# Mutating a minibinder against a VapC family toxin

The target is a type II toxin-antitoxin system VapC family toxin from Candidatus Aenigmatarchaeota archaeon: MKRKKLQKILRKFQRLPSHVMDTNILIEALKDTKLGNICSDYLNRIGYKYRGFLCSSVLGEFLLHVLKDIKEPEERRFMLEFIDKISRKTKCGYSSLKYESFHIVDKIKEIDSRIEDMDAIHLANCIQDKANVFVTLDEKLVSNTRLEKEFSIKILHPEKL

The starting binder has 63 residues: MTLPSEGRQFIDRLAREAGDDPELREFVSRLAAAVEEYAENGDDPDLDELEAIFERVLDEMDQ

Predicted structure:
């Protein structure tokens, strides 16, 4: 048995930073664009460069997008298969925002009133779980110094990862 | 509803690294089964719990 090698792999995994992903990463990863490729490549590194998580609020927002904005049945099926793959198969863990943590949403919006409600909920979940990084394409959030300092978190665009 | 966990991310990584090595594939299989058994009693294991399960499976296979 290769005990020491297996133990080394586990310790390396345990030291990986934890990332929570915004909905826009998932949506963009499905597009045949340069940004889409950046997001897709980022998702492929789950388990290798970082430990990845999805909030249940992100899953809900993604499913609402499919319901409201995606009219073609074949495209809907593809998107549902994609999110099912991400959520079930090995790439991401899920987390839910607890009632006790809703005050974090209020504090985020107090610090920066430009932040949309769903983004505040996603970020509050990240903070609740003490994740190291929130990953997003939203320019209002990326490298937001006030939020990063207040909550001791990094908010990064996937091209920086 | 039980969400995917870090343990499942780790098992996926190990499965890919195991390739065709039969001893590593057996370890991955036993580890996956142990994590599933743990999750039947509640939530997936955290990192400390995962390490305990990992070491137990290693000890069992070294017998």
């Amino acid at each position: 048995m290769k005990r020491k090698k297996l133990q080394k792999i586990l310790r390396k995994f345990q030291r990986l930073p934890s990332h929570v992903m915004d909905t826009n990463i998932l949506i963009e990863a499905l597009k045949d664009t340069k940004l889409g490729n950046i997001c897709s490549d980022y998702l492929n590194r789950i388990g290798y460069k970082y430990r990845g998580f999805l909030c249940s609020s992100v899953l809900g927002e993604f499913l609402l997008h499919v319901l409201k904005d995606i009219k073609e049945p074949e495209e809907r099926r593809f998107m549902l298969e994609f999110i099912d793959k991400i959520s079930r198969k090995t790439k991401c863990g899920y987390s839910s925002l607890k009632y006790e943590s809703f005050h974090i949403v209020d504090k985020i919006k107090e610090i920066d009133s430009r932040i949309e409600d769903m983004d505040a909920i996603h970020l509050a979940n990240c903070i609740q779980d003490k994740a190291n990084v929130f990953v997003t394409l939203d320019e209002k959030l990326v490298s937001n110094t006030r939020l990063e300092k207040e909550f001791s978190i990094k908010i990064l665009h996937p091209e920086k990862l | 509803m039980t969400l995917p966990s870090e343990g499942r991310q780790f098992i996926d990584r190990l499965a890919r690294e195991a390739g065709d090595d039969p001893e590593l594939r057996e370890f991955v299989s036993r580890l996956a089964a142990a994590v599933e058994e743990y999750a039947e009693n509640g939530d997936d294991p955290d990192l400390d719990e995962l390490e305990a399960i990992f070491e137990r499976v290693l000890d069992e296979m070294d017998q």

The target's site combines a hydrophobic helix face (Leu6, Ile9, Leu10, Phe13) with basic residues and neighbouring loops. Structures and binding outcomes here are all computed, not measured. Each trial mutates the baseline, the best binder so far.

## Trial 1

Will proline 4 to serine and leucine 14 to glutamine strengthen binding? Pro4 touches target Ser87 and Tyr94; Leu14 touches Ile9.

Prediction: No, binding is far weaker. No reliable pose emerges, possibly because polar groups replace nonpolar packing.

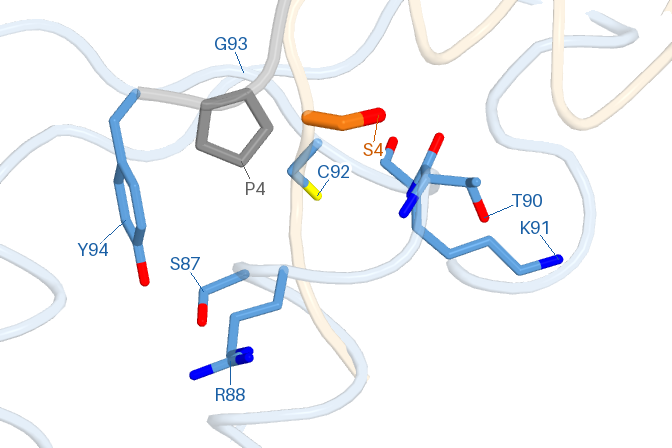
Proline 4 to serine near target Ser87 and Tyr94, with the old side chain gray, the new orange and the target blue. Each close-up shows one of several predicted models, with close polar atoms joined by dashes; only those that persist from model to model count as bonds in the text.

## Trial 2

Suppose someone changes phenylalanine 54 to tyrosine, where it rests against target Leu6, Gln7 and Leu10. Is that an upgrade?

Prediction: No, a large downgrade. The hydroxyl bonds to target Leu6's backbone, but burying it probably costs more than the bond repays.

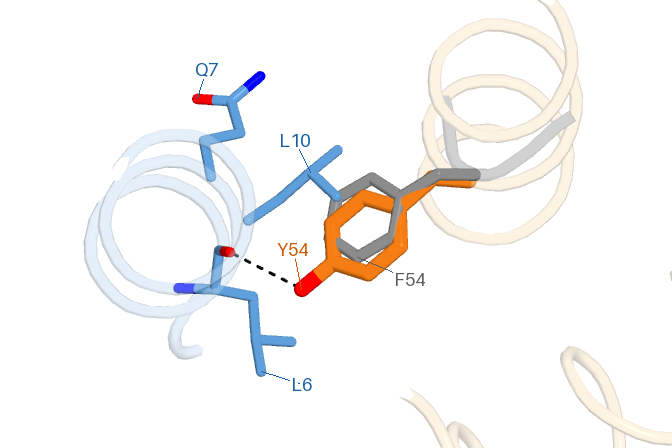
Phenylalanine 54 to tyrosine beside target Leu6, Gln7 and Leu10.

## Trial 3

I can only afford improvements. Does phenylalanine 10 to tyrosine with aspartate 12 to histidine qualify? Phe10 contacts target Ile9, Leu10 and Phe13; Asp12 has no steady partner.

Prediction: It doesn't; binding drops sharply. Tyr10 and His12 hydrogen-bond to the target backbone at Leu6 and Lys89, respectively. A hydroxyl may again suit the hydrophobic face poorly, though His12 could contribute.

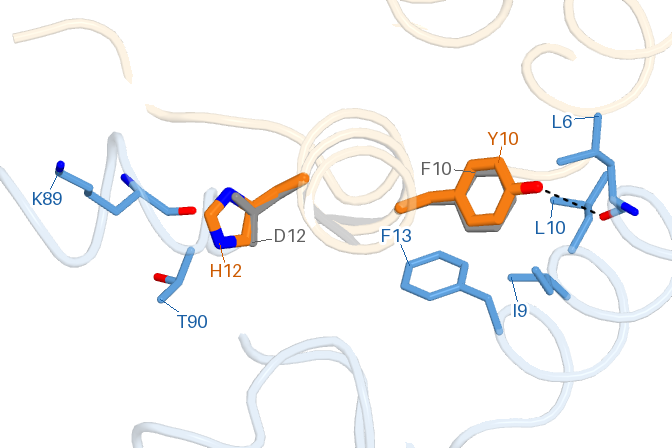
Phenylalanine 10 to tyrosine and aspartate 12 to histidine near target Leu6 and Lys89.

## Trial 4

Will aspartate 21 to glutamate and leucine 58 to aspartate let the binder engage more strongly? Asp21 pairs with target Lys2; Leu58 touches Met1, Arg3 and Gln7.

Prediction: No, far less strongly. The binder's placement becomes uncertain, perhaps because a short, charged side chain cannot replace leucine's packing.

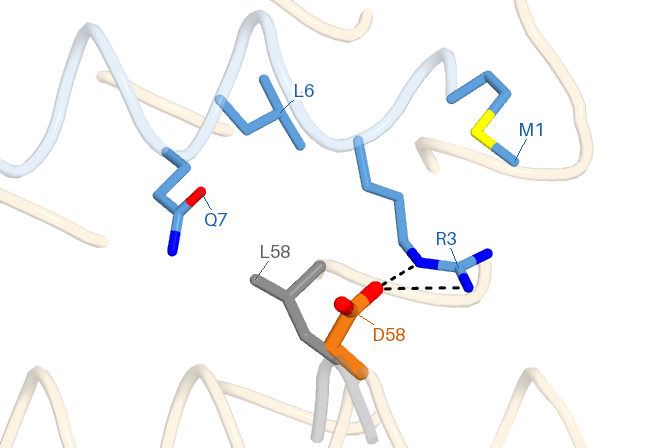
Leucine 58 to aspartate near target Met1, Arg3 and Gln7.

## Trial 5

Suppose we try arginine 8 to lysine and aspartate 43 to glycine, where neither holds a steady target contact. Is that an upgrade?

Prediction: Yes, an upgrade, and both enter the baseline. Lys8 hydrogen-bonds to target Arg88's backbone, while Gly43, still without a partner, may relax a binder loop. Either could be responsible.

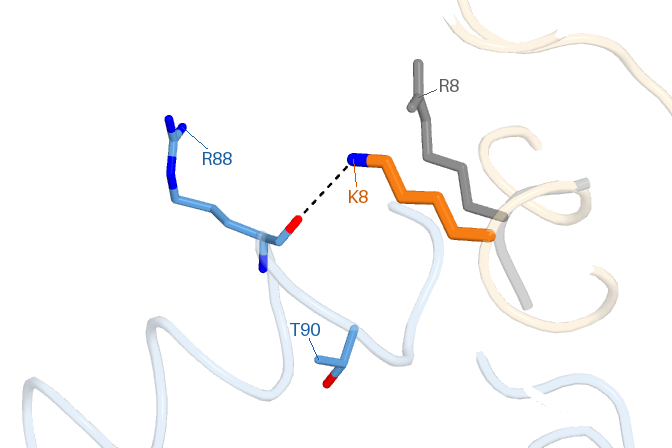
Arginine 8 to lysine near target Arg88 and Thr90.

## Trial 6

Is combining threonine 2 to asparagine, proline 4 to leucine and glutamine 9 to methionine worth my budget? Thr2 lacks steady contacts, Pro4 touches target Tyr94, and Gln9 bonds to the target backbone at Gly52 and Lys91.

Prediction: It isn't; binding goes down. Asn2 grazes target Tyr94 and Leu4 loses contact. Met9 meets target Phe13, Arg51 and Phe53 but lacks glutamine's hydrogen bonds, a plausible cost.

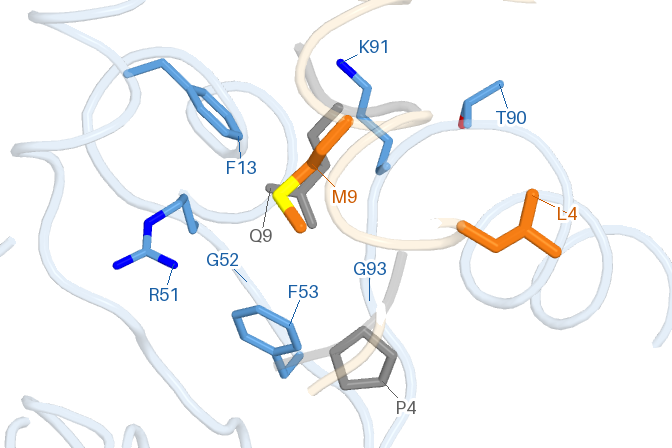
Glutamine 9 to methionine and proline 4 to leucine near target Gly52 and Lys91.

## Trial 7

Will arginine 13 to tryptophan and aspartate 62 to glutamate tighten binding? Arg13 contacts target Gly47 and Tyr48, near the like-charged Lys12; Asp62 touches target Met1 and pairs with Arg3.

Prediction: No, it stays about the same. Trp13 adds packing against target Lys12, Phe13 and Leu16, and Glu62 keeps the salt bridge. Contacts lost by binder Met1 and Leu3 may offset the gains.

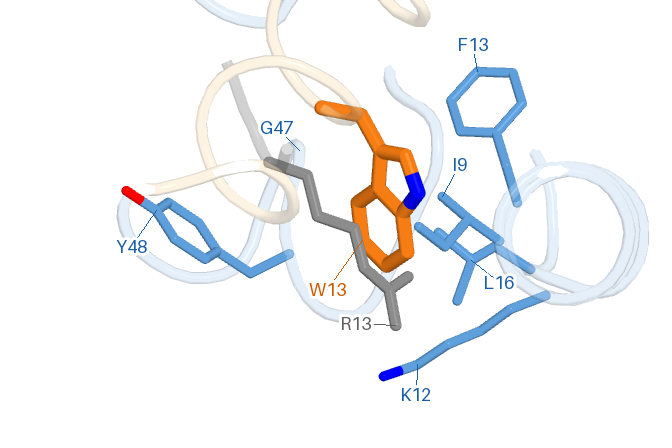
Arginine 13 to tryptophan near target Lys12, Phe13 and Tyr48.

## Trial 8

Suppose we change methionine 1 to histidine and glutamine 9 to tryptophan. Met1 touches target Lys98, and Gln9 bonds to Gly52 and Lys91. Is this an upgrade?

Prediction: No, a steep downgrade. His1 loses contact, while Trp9 lies against target Phe13, Gly47, Tyr48 and Lys91 without those bonds. Its bulk may also displace binder Leu3 and Pro4, which lose contacts.

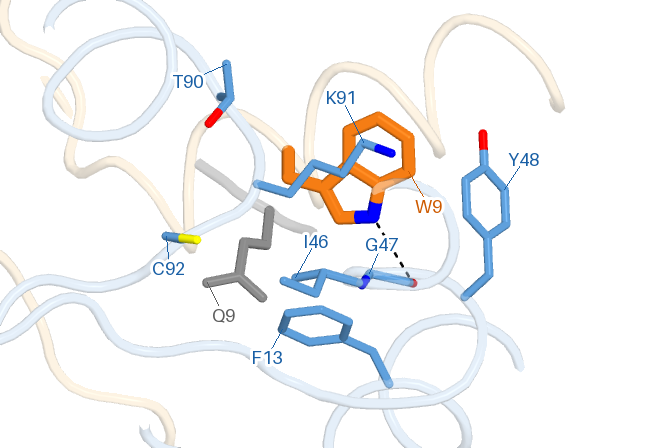
Glutamine 9 to tryptophan near target Phe13, Tyr48 and Lys91.

## Trial 9

Does methionine 1 to serine, changing only the residue touching target Lys98, qualify for my budget?

Prediction: It doesn't; binding is flat. Ser1 has no lasting contact, suggesting that this interaction is dispensable.

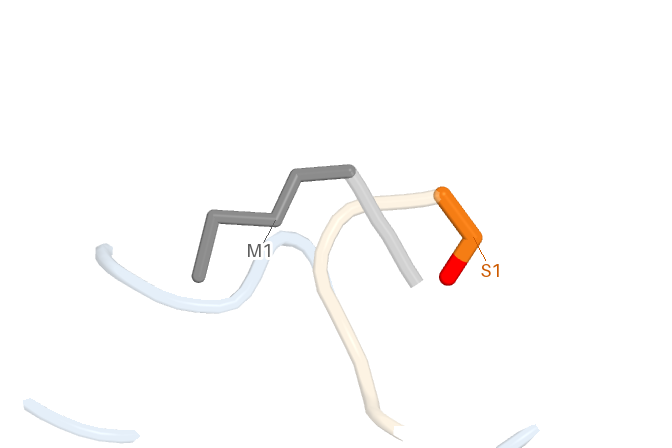
Methionine 1 to serine, with no target residue close enough to draw.

## Trial 10

Will leucine 50 to tyrosine and glutamate 51 to leucine strengthen the hold? Leu50 grazes target Leu10 and Phe13; Glu51 touches Leu10 and hydrogen-bonds to Gln14.

Prediction: No, it weakens greatly. No dependable pose remains; crowding by tyrosine or loss of the hydrogen bond could be why.

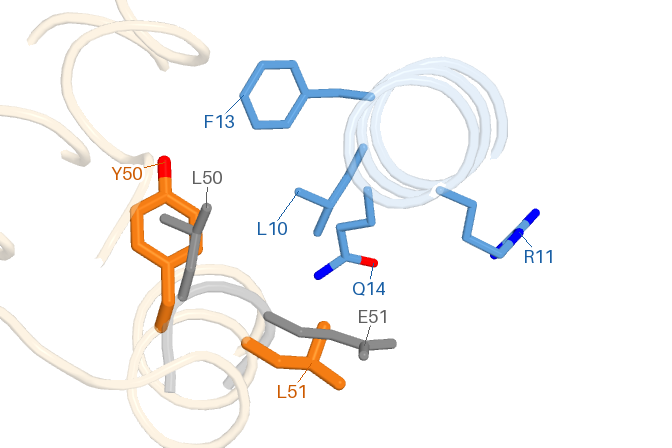
Leucine 50 to tyrosine and glutamate 51 to leucine near target Leu10 and Gln14.

## Trial 11

Suppose we mutate lysine 8 to phenylalanine, where it bonds to target Arg88's backbone. Is that an upgrade?

Prediction: No, more of a wash. Phe8 only brushes target Thr90, so the lysine's bond seems to matter little.

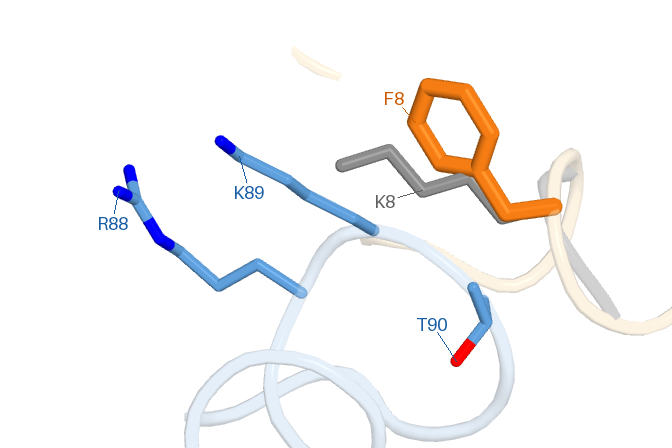
Lysine 8 to phenylalanine near target Arg88 and Thr90.

## Trial 12

I can fund only better binders. Does glutamate 6 to arginine with leucine 50 to glutamate qualify? Glu6 touches target Phe13 and Phe53 and pairs with Arg51; Leu50 skims target Leu10 and Phe13.

Prediction: It doesn't; binding falls steeply. The binder finds no convincing position. Arg6 probably repels target Arg51, and Glu50 may bury a charge.

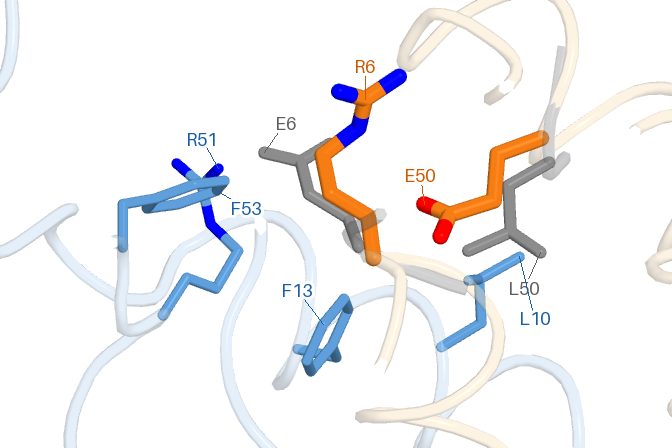
Glutamate 6 to arginine and leucine 50 to glutamate near target Phe13 and Arg51.

## Trial 13

Will arginine 13 to phenylalanine let the binder engage more strongly? Arg13 still contacts target Gly47 and Tyr48, close to Lys12.

Prediction: Yes, more strongly, and this becomes the baseline. The ring nestles against target Ile9, Lys12, Phe13 and Leu16, while binder Glu17 gains a salt bridge to Lys12. Tryptophan also removes the charge repulsion, yet brings no gain alongside Glu62, so the smaller ring's fit probably matters.

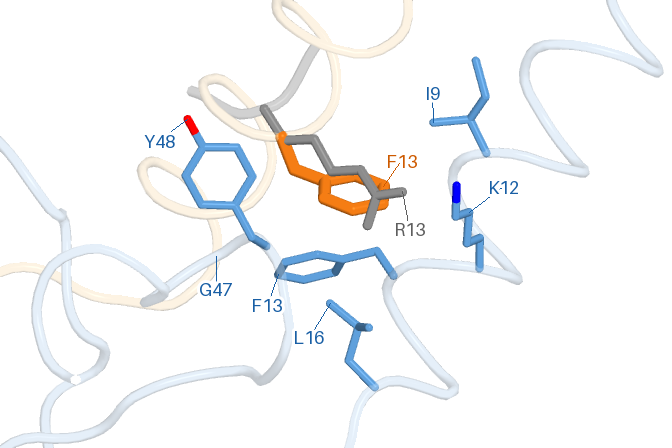
Arginine 13 to phenylalanine near target Ile9, Lys12, Phe13 and Leu16.

## Trial 14

Suppose we try phenylalanine 10 to leucine and glutamate 23 to aspartate. Phe10 covers target Ile9, Leu10 and Phe13; Glu23 bonds to the target backbone at Met1 and Lys2. Is this an upgrade?

Prediction: No, a downgrade. The new leucine misses target Ile9, and Asp23 hardly reaches its partners. Both replacements may be too short.

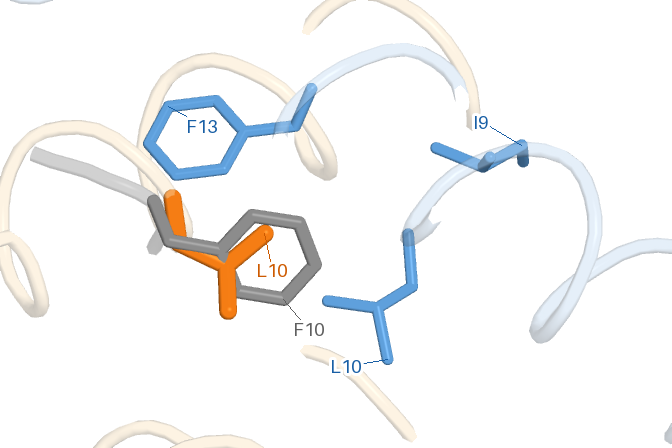
Phenylalanine 10 to leucine beside target Ile9, Leu10 and Phe13.

## Trial 15

Does combining threonine 2 to asparagine, glutamate 6 to tyrosine and aspartate 12 to serine qualify for my budget? Thr2 has no steady partner; Glu6 and Asp12 form salt bridges with target Arg51 and Lys91, respectively.

Prediction: It qualifies; binding goes up, and all three join the baseline. Asn2 touches target Lys98, Ser12 grazes Lys91, and Tyr6 lies against target Phe13, Arg51 and Gly52. Aromatic packing may outweigh the lost salt bridges, though no mutation is tested alone.

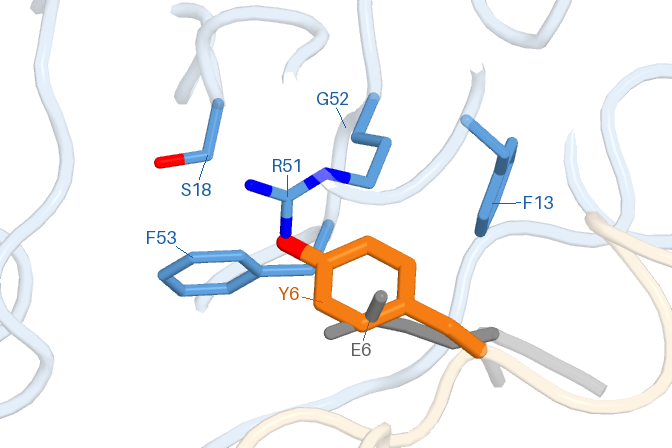
Glutamate 6 to tyrosine near target Phe13, Arg51 and Gly52.

## Trial 16

Will tyrosine 6 to aspartate, serine 12 to arginine and aspartate 62 to glutamate strengthen binding? Tyr6 covers target Phe13, Arg51 and Gly52, Ser12 brushes Lys91, and Asp62 pairs with Arg3.

Prediction: No, it weakens. Asp6 pairs with target Arg51 and Glu62 with Arg3, while Arg12 bonds to Tyr48 but approaches the positive Lys91. That repulsion and the missing ring are plausible causes.

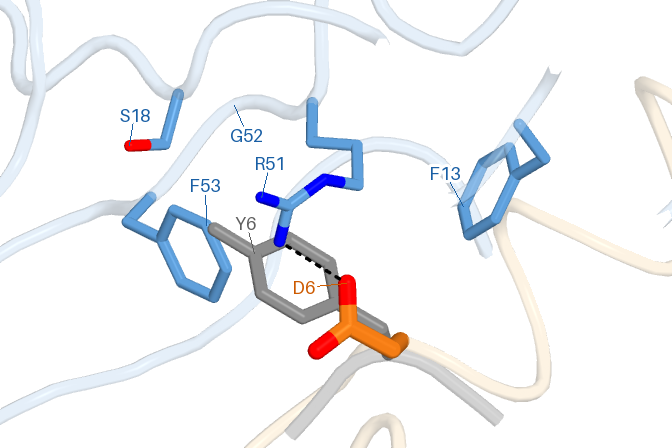
Tyrosine 6 to aspartate near target Phe13, Arg51 and Gly52.

## What does this target want?

The best design, from trial 15, is predicted to bind far better than the start: MNLPSYGKQFISFLAREAGDDPELREFVSRLAAAVEEYAENGGDPDLDELEAIFERVLDEMDQ

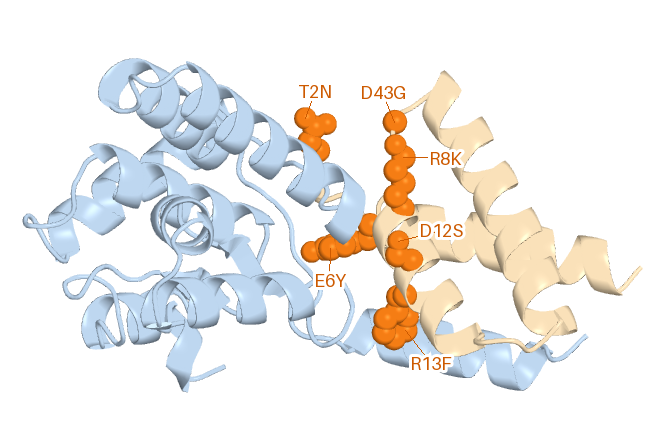
The final complex, target pale blue and binder pale orange, with side chains that differ from the start as orange spheres.

This binder carries forward Asn2, Tyr6, Lys8, Ser12, Phe13 and Gly43.

The predictions favor phenylalanine at binder positions 10, 13 and 54 against the target's hydrophobic helix, with leucines at 14, 50 and 58. They also favor tyrosine at 6 and the backbone hydrogen bonds of binder Gln9 and Glu23. Around this core, binder Glu17, Asp21, Glu55, Asp59 and Asp62 meet positive target residues, while positions 1 and 8 tolerate some change.

The predictions discourage hydroxyls at 10 and 54, acids at 50 and 58, hydrophobic replacements for Gln9, and arginine facing target Arg51 or Lys91. Phenylalanine at 13 and 54 has the firmest support, since the other preferences rest on combined mutations.